# Antibody Fv variants against a HicB-like antitoxin

The target is a bacterial protein containing a HicB-like antitoxin domain.

Target sequence: MKNYAVVYEWAGSNYSAYVPDIPGCVACGDTLQETEELIKEAIELYLEVLKEDGKPIPKPSTKVGQVAVMI

Starting Fv, numbered sequentially along each chain: VH: QVQLVQSGAEVKKPGASVKVSCKGSGYTFSAYILHWVRQAPGQRLEWIGEITTDKGYAKYNQKFKGRVTLTVDISASTAYMELSSLRSEDTAVYYCARQAVIEGGNLDIWGQGTLVTVSS VL: DVVMTQSPLSLPVTPGEPASISCRSSQSVQLSNGDNLLNWYLQKPGQSPQLLIYGASNRASGVPDRFSGSGSGTDFTLKISRVEAEDVGVYYCMQMLQLPRTFGQGTKVEIK

All structures and outcomes described here are computational predictions, and none has been measured in an experiment.

1. The first mutation is VL L31R, in CDR-L1, where the leucine rests against the target's strand residues E9 and Y18. The variant ranks far worse than the start, which remains the current lead. The complex cannot be modelled reliably, so there are no new contacts to interpret. A long, charged side chain may be hard to accommodate here, even with a glutamate nearby.

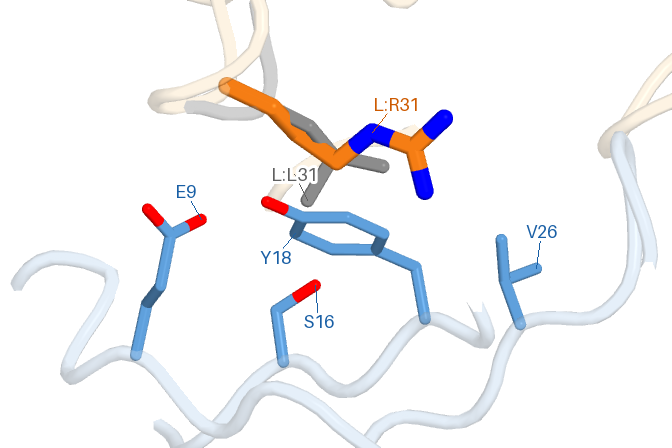
VL L31R with target E9, S16, Y18 and V26, showing the old side chain in gray, the new one in orange and target residues in blue. Dashes in these pictures mark polar contacts in a single prediction; the text counts only contacts that most of the models share.

2. VL Q98H changes a CDR-L3 glutamine that lies against target A11 and hydrogen bonds to its backbone and to target S13. The predicted effect is positive, and this becomes the current lead. Histidine keeps the A11 interactions but drops the bond to S13. Nearby, VL L97 leaves A11, and VL L99 trades its backbone bond to S13 for contact with target G29. Farther away, VH T52 gains a hydrogen bond to target E41, which VH K55 now touches too. The benefit may come from a small resettling of the whole Fv.

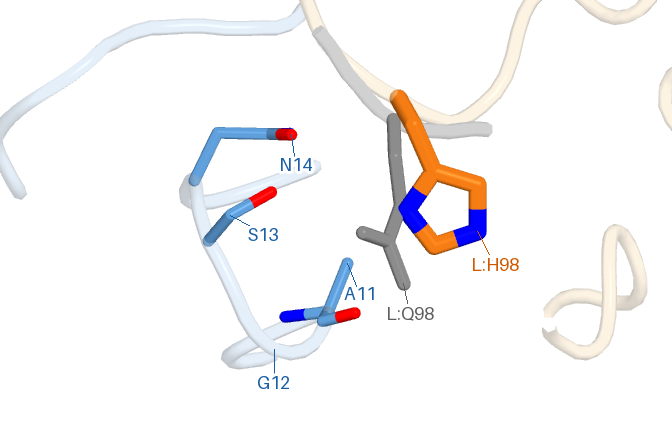
VL Q98H beside the target loop of A11, G12, S13 and N14.

3. In CDR-H3, VH E103H replaces a glutamate that only grazes the target's loop residues P23 and G24. The ranking is essentially unchanged, and the mutation is not kept. Histidine is just as peripheral, which probably explains why removing the negative charge matters so little.

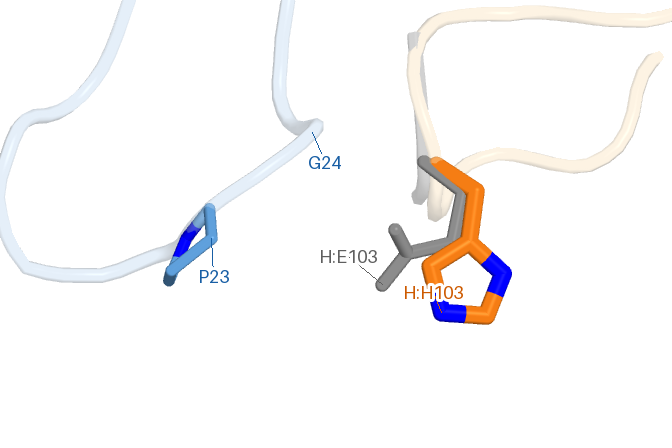
VH E103H near target P23 and G24.

4. This step combines VH A31L in CDR-H1 with VH D54R in CDR-H2. The alanine hardly reaches the target's helical residues L45, E48 and V49, while the aspartate touches target E41 and sits close to the like charges of E41 and E44. The pair is expected to enhance affinity, and both are carried forward. Leucine settles against E48 and V49, and arginine lies along L45 to form a salt bridge with E48. VH I102 also picks up V49, though VH T52 loses its hydrogen bond to E41. Fuller packing and relief of charge repulsion are both plausible causes, and this step cannot separate them.

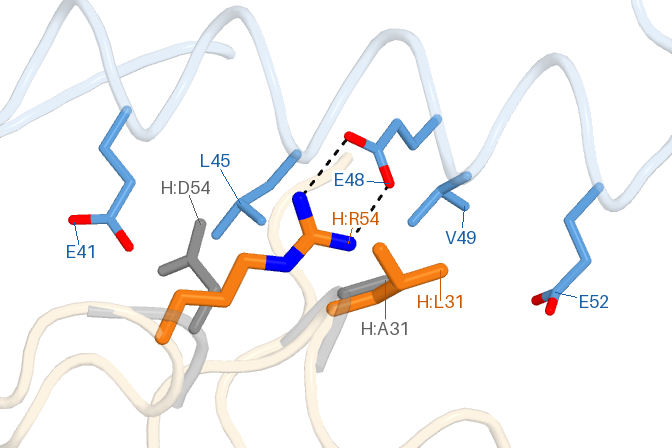
VH A31L and VH D54R with target E41, L45, E48, V49 and E52.

5. VH R54I exchanges that arginine, with its contact to target L45 and salt bridge to E48, for a branched hydrophobic residue. This is predicted to weaken binding, so arginine stays. Isoleucine makes only glancing contact with target E41 and L45, and it presumably offers too little to this acidic stretch of helix to make up for the lost charge.

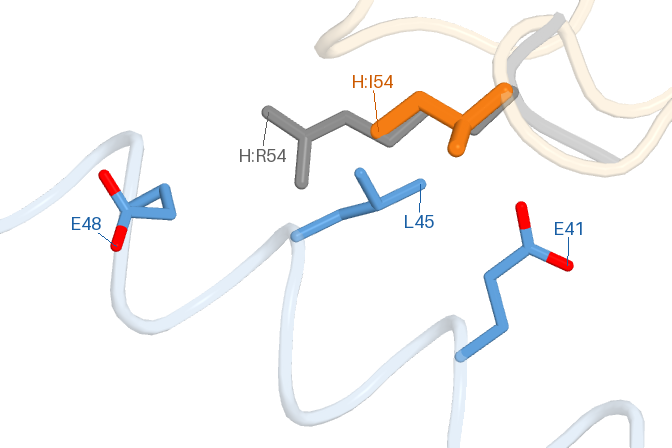
VH R54I facing target E41, L45 and E48.

6. Also in CDR-H2, VH T52I alters a threonine that sits against target E41. The variant ranks better and takes over as the current lead. Isoleucine touches the same residue, but its neighbors shift. VH R54 leaves target L45 and adds salt bridges to E41 and E44, VH Y57 gains a hydrogen bond to target E34, and VL L97 loses its backbone bond to target S16. The larger side chain may act indirectly, seating the loop more favorably against the glutamates.

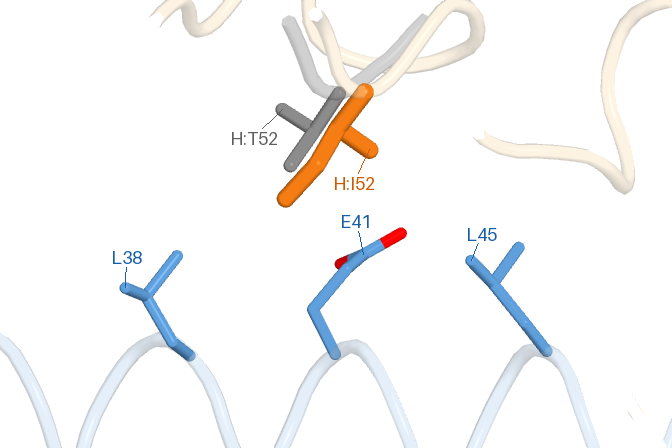
VH T52I among target L38, E41 and L45.

7. VH R54H comes together with VL N33L. The arginine forms salt bridges with target E41, E44 and E48, and the CDR-L1 asparagine leans on target Y18. The predicted effect is negative, and neither mutation is retained. Histidine hydrogen bonds to E41 and touches target L45, but makes no salt bridge. The new leucine keeps Y18 and adds target P20, while VL L37 meets target V26. Since histidine is mostly neutral, lost charge is a likely cause, although a cost from VL N33L cannot be excluded.

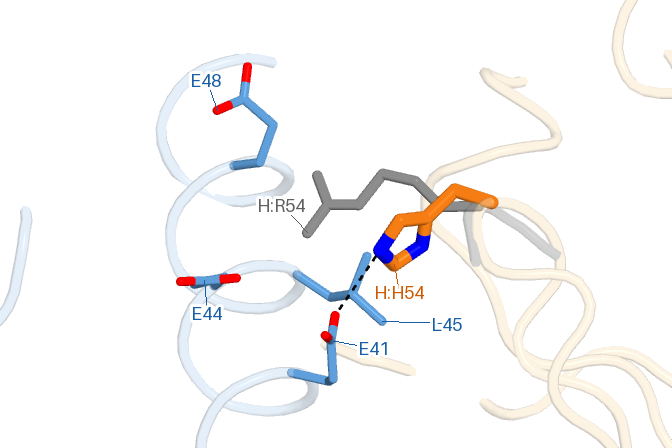
VH R54H with target E41, E44, L45 and E48.

8. VH I102M involves the CDR-H3 isoleucine that nestles against Y46, V49 and L50 on the target helix. Predicted binding is about the same, and the current lead stands. Methionine holds Y46 and L50 but lets go of V49, and VL L97 regains its backbone bond to target S16. This hydrophobic patch seems to accept a flexible chain as readily as a branched one.

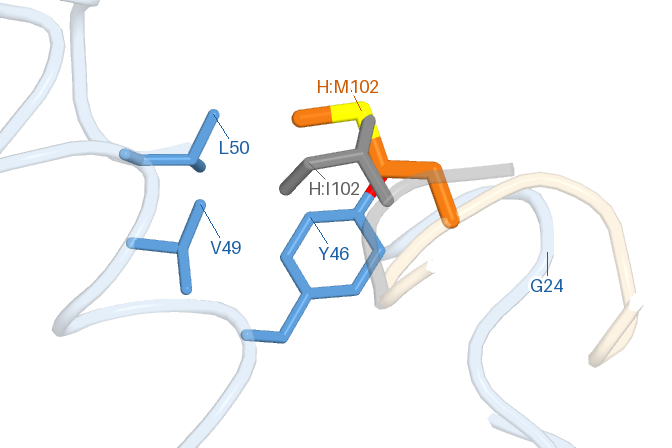
VH I102M alongside target G24, Y46, V49 and L50.

9. VH L31F puts an aromatic ring in place of the leucine contacting target E48 and V49. The variant ranks level with the current lead and is set aside. Phenylalanine preserves those contacts and extends to target E52, and VH I33 closes in on target L45. Leucine apparently supplies most of the useful packing already.

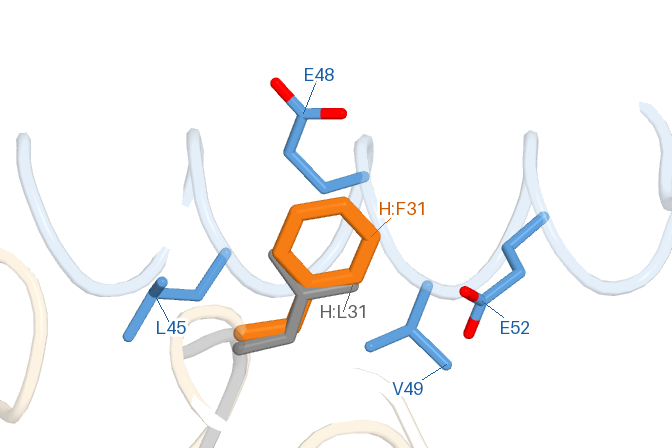
VH L31F with target L45, E48, V49 and E52.

10. With VH R54K, lysine replaces the arginine that bridges to target E41, E44 and E48. The predicted effect is neutral, and arginine is retained. The contacts do not explain this, since lysine merely brushes target L45 and makes no modelled salt bridge. Taken with the isoleucine and histidine variants, it suggests that a positive charge near the glutamates matters more than any particular pairing, as electrostatic attraction extends beyond direct contact.

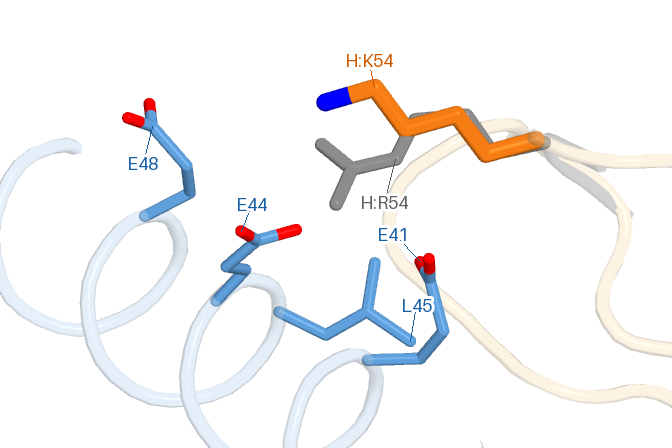
VH R54K opposite target E41, E44, L45 and E48.

11. VL L99Y changes a CDR-L3 leucine that touches target N14, C28 and G29 and hydrogen bonds to N14 through its backbone. No real change in affinity is expected, so leucine stays. Tyrosine keeps the N14 and C28 interactions, loses G29 and adds a hydrogen bond to the backbone of C28, while VL L97 returns to target A11. These gains and losses may simply cancel.

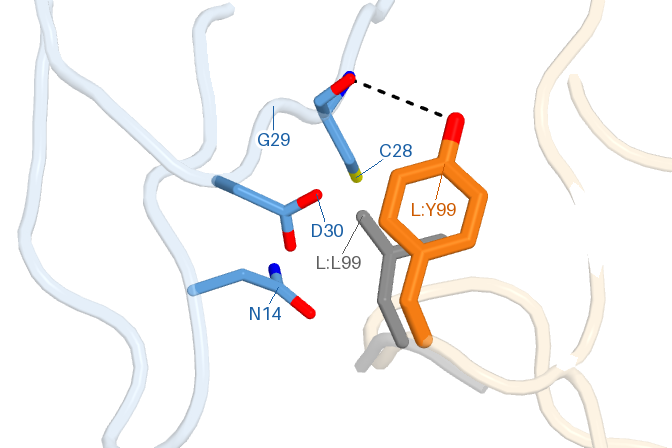
VL L99Y next to target N14, C28, G29 and D30.

12. VL L99Q makes the same leucine, set against target N14, C28 and G29, a polar residue. It ranks about equally, leaving the current lead in place. Glutamine retains only the C28 contact and the backbone bond to N14, and VL L97 again reaches target A11. A hydrophobic side chain does not appear to be required here.

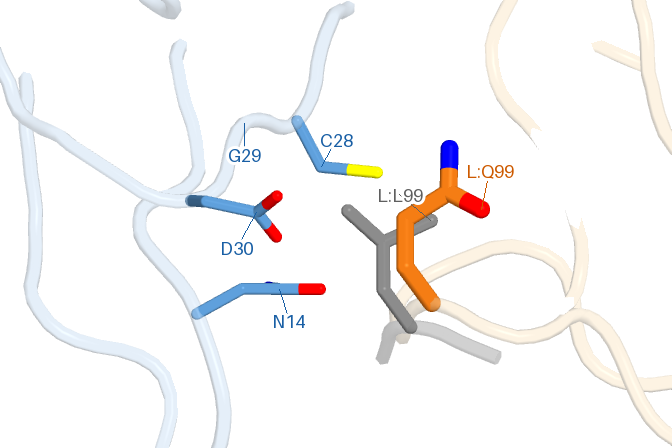
VL L99Q with target N14, C28, G29 and D30.

13. VH I102H brings a polar ring to the site where isoleucine meets target Y46, V49 and L50. The ranking holds steady, and the mutation is not adopted. Histidine lies against Y46 and V49 and gains a backbone hydrogen bond to Y46, but loses L50. VH V101 also gives up V49, while VH R54 touches target L45. The ring's packing and the new bond may offset the lost hydrophobic contact.

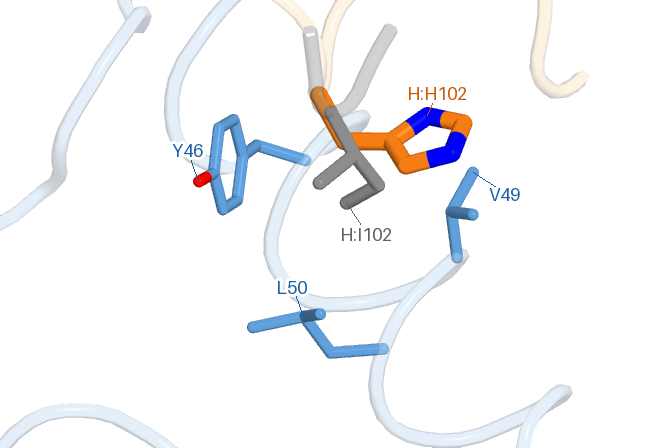
VH I102H beside target Y46, V49 and L50.

14. In CDR-H1, VH I33Y enlarges a residue that only skims target L45. The result is a near tie, so the current lead is unchanged. Tyrosine makes fuller contact with L45, and VH R54 touches it as well. The contacts give no clear reason why this added packing brings no advantage.

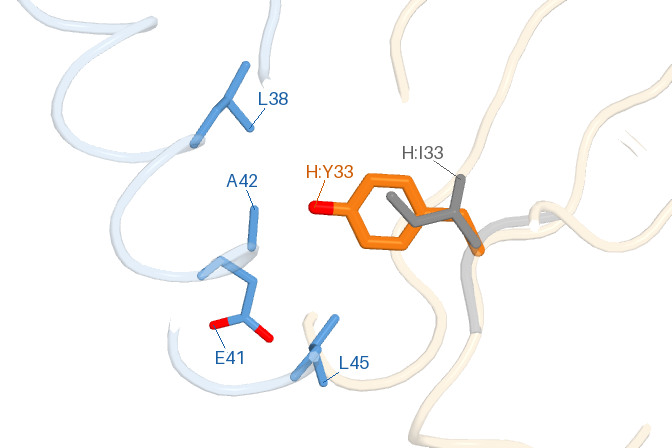
VH I33Y near target L38, E41, A42 and L45.

15. VH L31K introduces a positive charge where leucine rests on target E48 and V49. The mutation is expected to reduce affinity and is dropped. Lysine leaves both residues to lie against target E52 and form a salt bridge with it. An ion pair that must compete with water probably cannot repay the loss of packing that both leucine and phenylalanine provide.

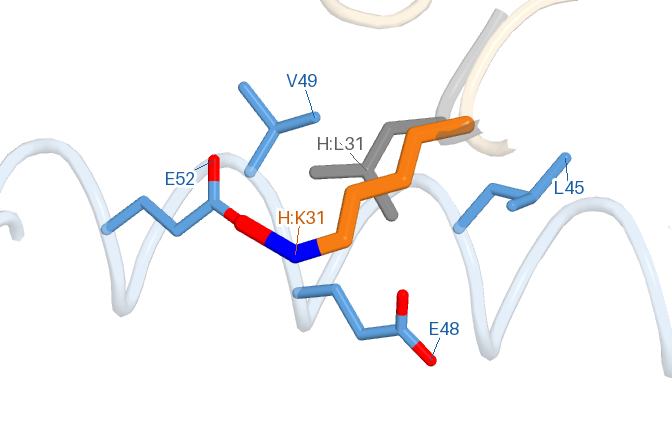
VH L31K with target L45, E48, V49 and E52.

16. This step pairs VH I102L with VL L31Q. The VH isoleucine contacts target Y46, V49 and L50, and the VL leucine contacts target Y18. Together they leave predicted binding much as it was, and neither is carried forward. Each new side chain keeps its predecessor's partners. Unless opposing effects cancel, VL 31 tolerates a neutral polar residue, which points to arginine's charge or length as the problem in step 1.

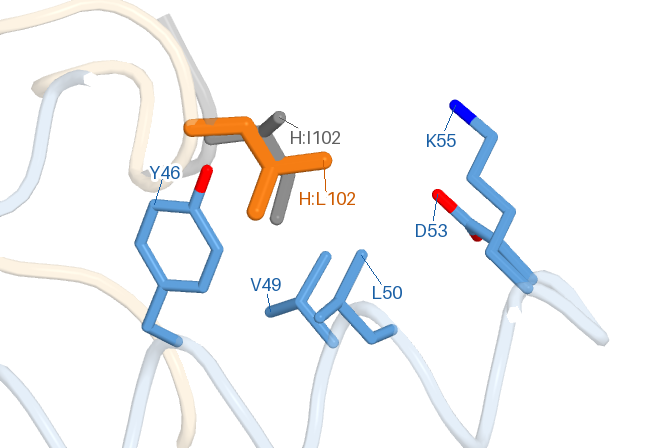
VH I102L with target Y46, V49, L50, D53 and K55.

17. VL L99N substitutes a short amide for the leucine lying against target N14, C28 and G29. The variant ranks on a par with the current lead, which is kept. Asparagine loses all of that packing but preserves the backbone bond to N14, while VH R54 gains target L45 and VL L97 gains target A11. That bond persists in every variant at VL 99, so the main chain may be what counts.

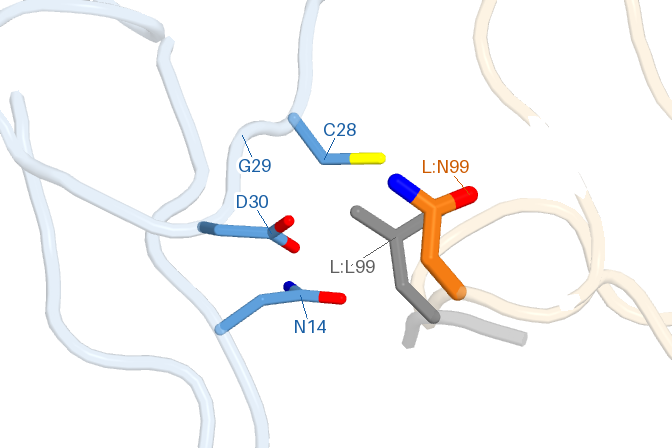
VL L99N by target N14, C28, G29 and D30.

The best design overall is the one from step 6. It carries VH A31L, T52I and D54R together with VL Q98H, ranks far better than the start, and has a confidently predicted interface.

Final sequence: VH: QVQLVQSGAEVKKPGASVKVSCKGSGYTFSLYILHWVRQAPGQRLEWIGEIITRKGYAKYNQKFKGRVTLTVDISASTAYMELSSLRSEDTAVYYCARQAVIEGGNLDIWGQGTLVTVSS VL: DVVMTQSPLSLPVTPGEPASISCRSSQSVQLSNGDNLLNWYLQKPGQSPQLLIYGASNRASGVPDRFSGSGSGTDFTLKISRVEAEDVGVYYCMQMLHLPRTFGQGTKVEIK

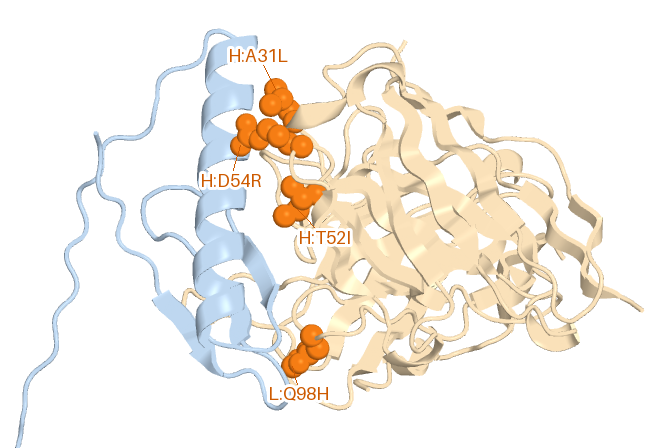
The whole final complex, with the target in pale blue, the Fv in pale orange and side chains that differ from the start as orange spheres.

Against this target, the predictions favor a binder that brings positive charge to the acidic residues and covers the hydrophobic surface beside them. VH 54 does best with arginine or lysine near target E41, E44 and E48, and isoleucine is preferred to threonine at VH 52. VH K59 pairs with target D30 and E34, and VH Y57 meets target E34 and L38, although neither position is varied. At VH 31, leucine or phenylalanine suits the surface of target E48 and V49. VH V101 and I102 cover target L45, Y46, V49 and L50, with methionine, histidine and probably leucine serving about as well at VH 102.

VL holds the target's strands and adjoining loops. VL L31, S32 and N33 gather around target Y18, with the serine also hydrogen bonding to target E9. Histidine is favored over glutamine at VL 98, beside target A11. VL L97 and L99 make backbone hydrogen bonds to target N14, and the side chain at VL 99 can vary widely.

The predictions argue against giving up the positive charge at VH 54, and against lysine at VH 31 or, above all, arginine at VL 31. A nearby glutamate is therefore not reason enough to add a basic residue, particularly where it would replace existing hydrophobic packing.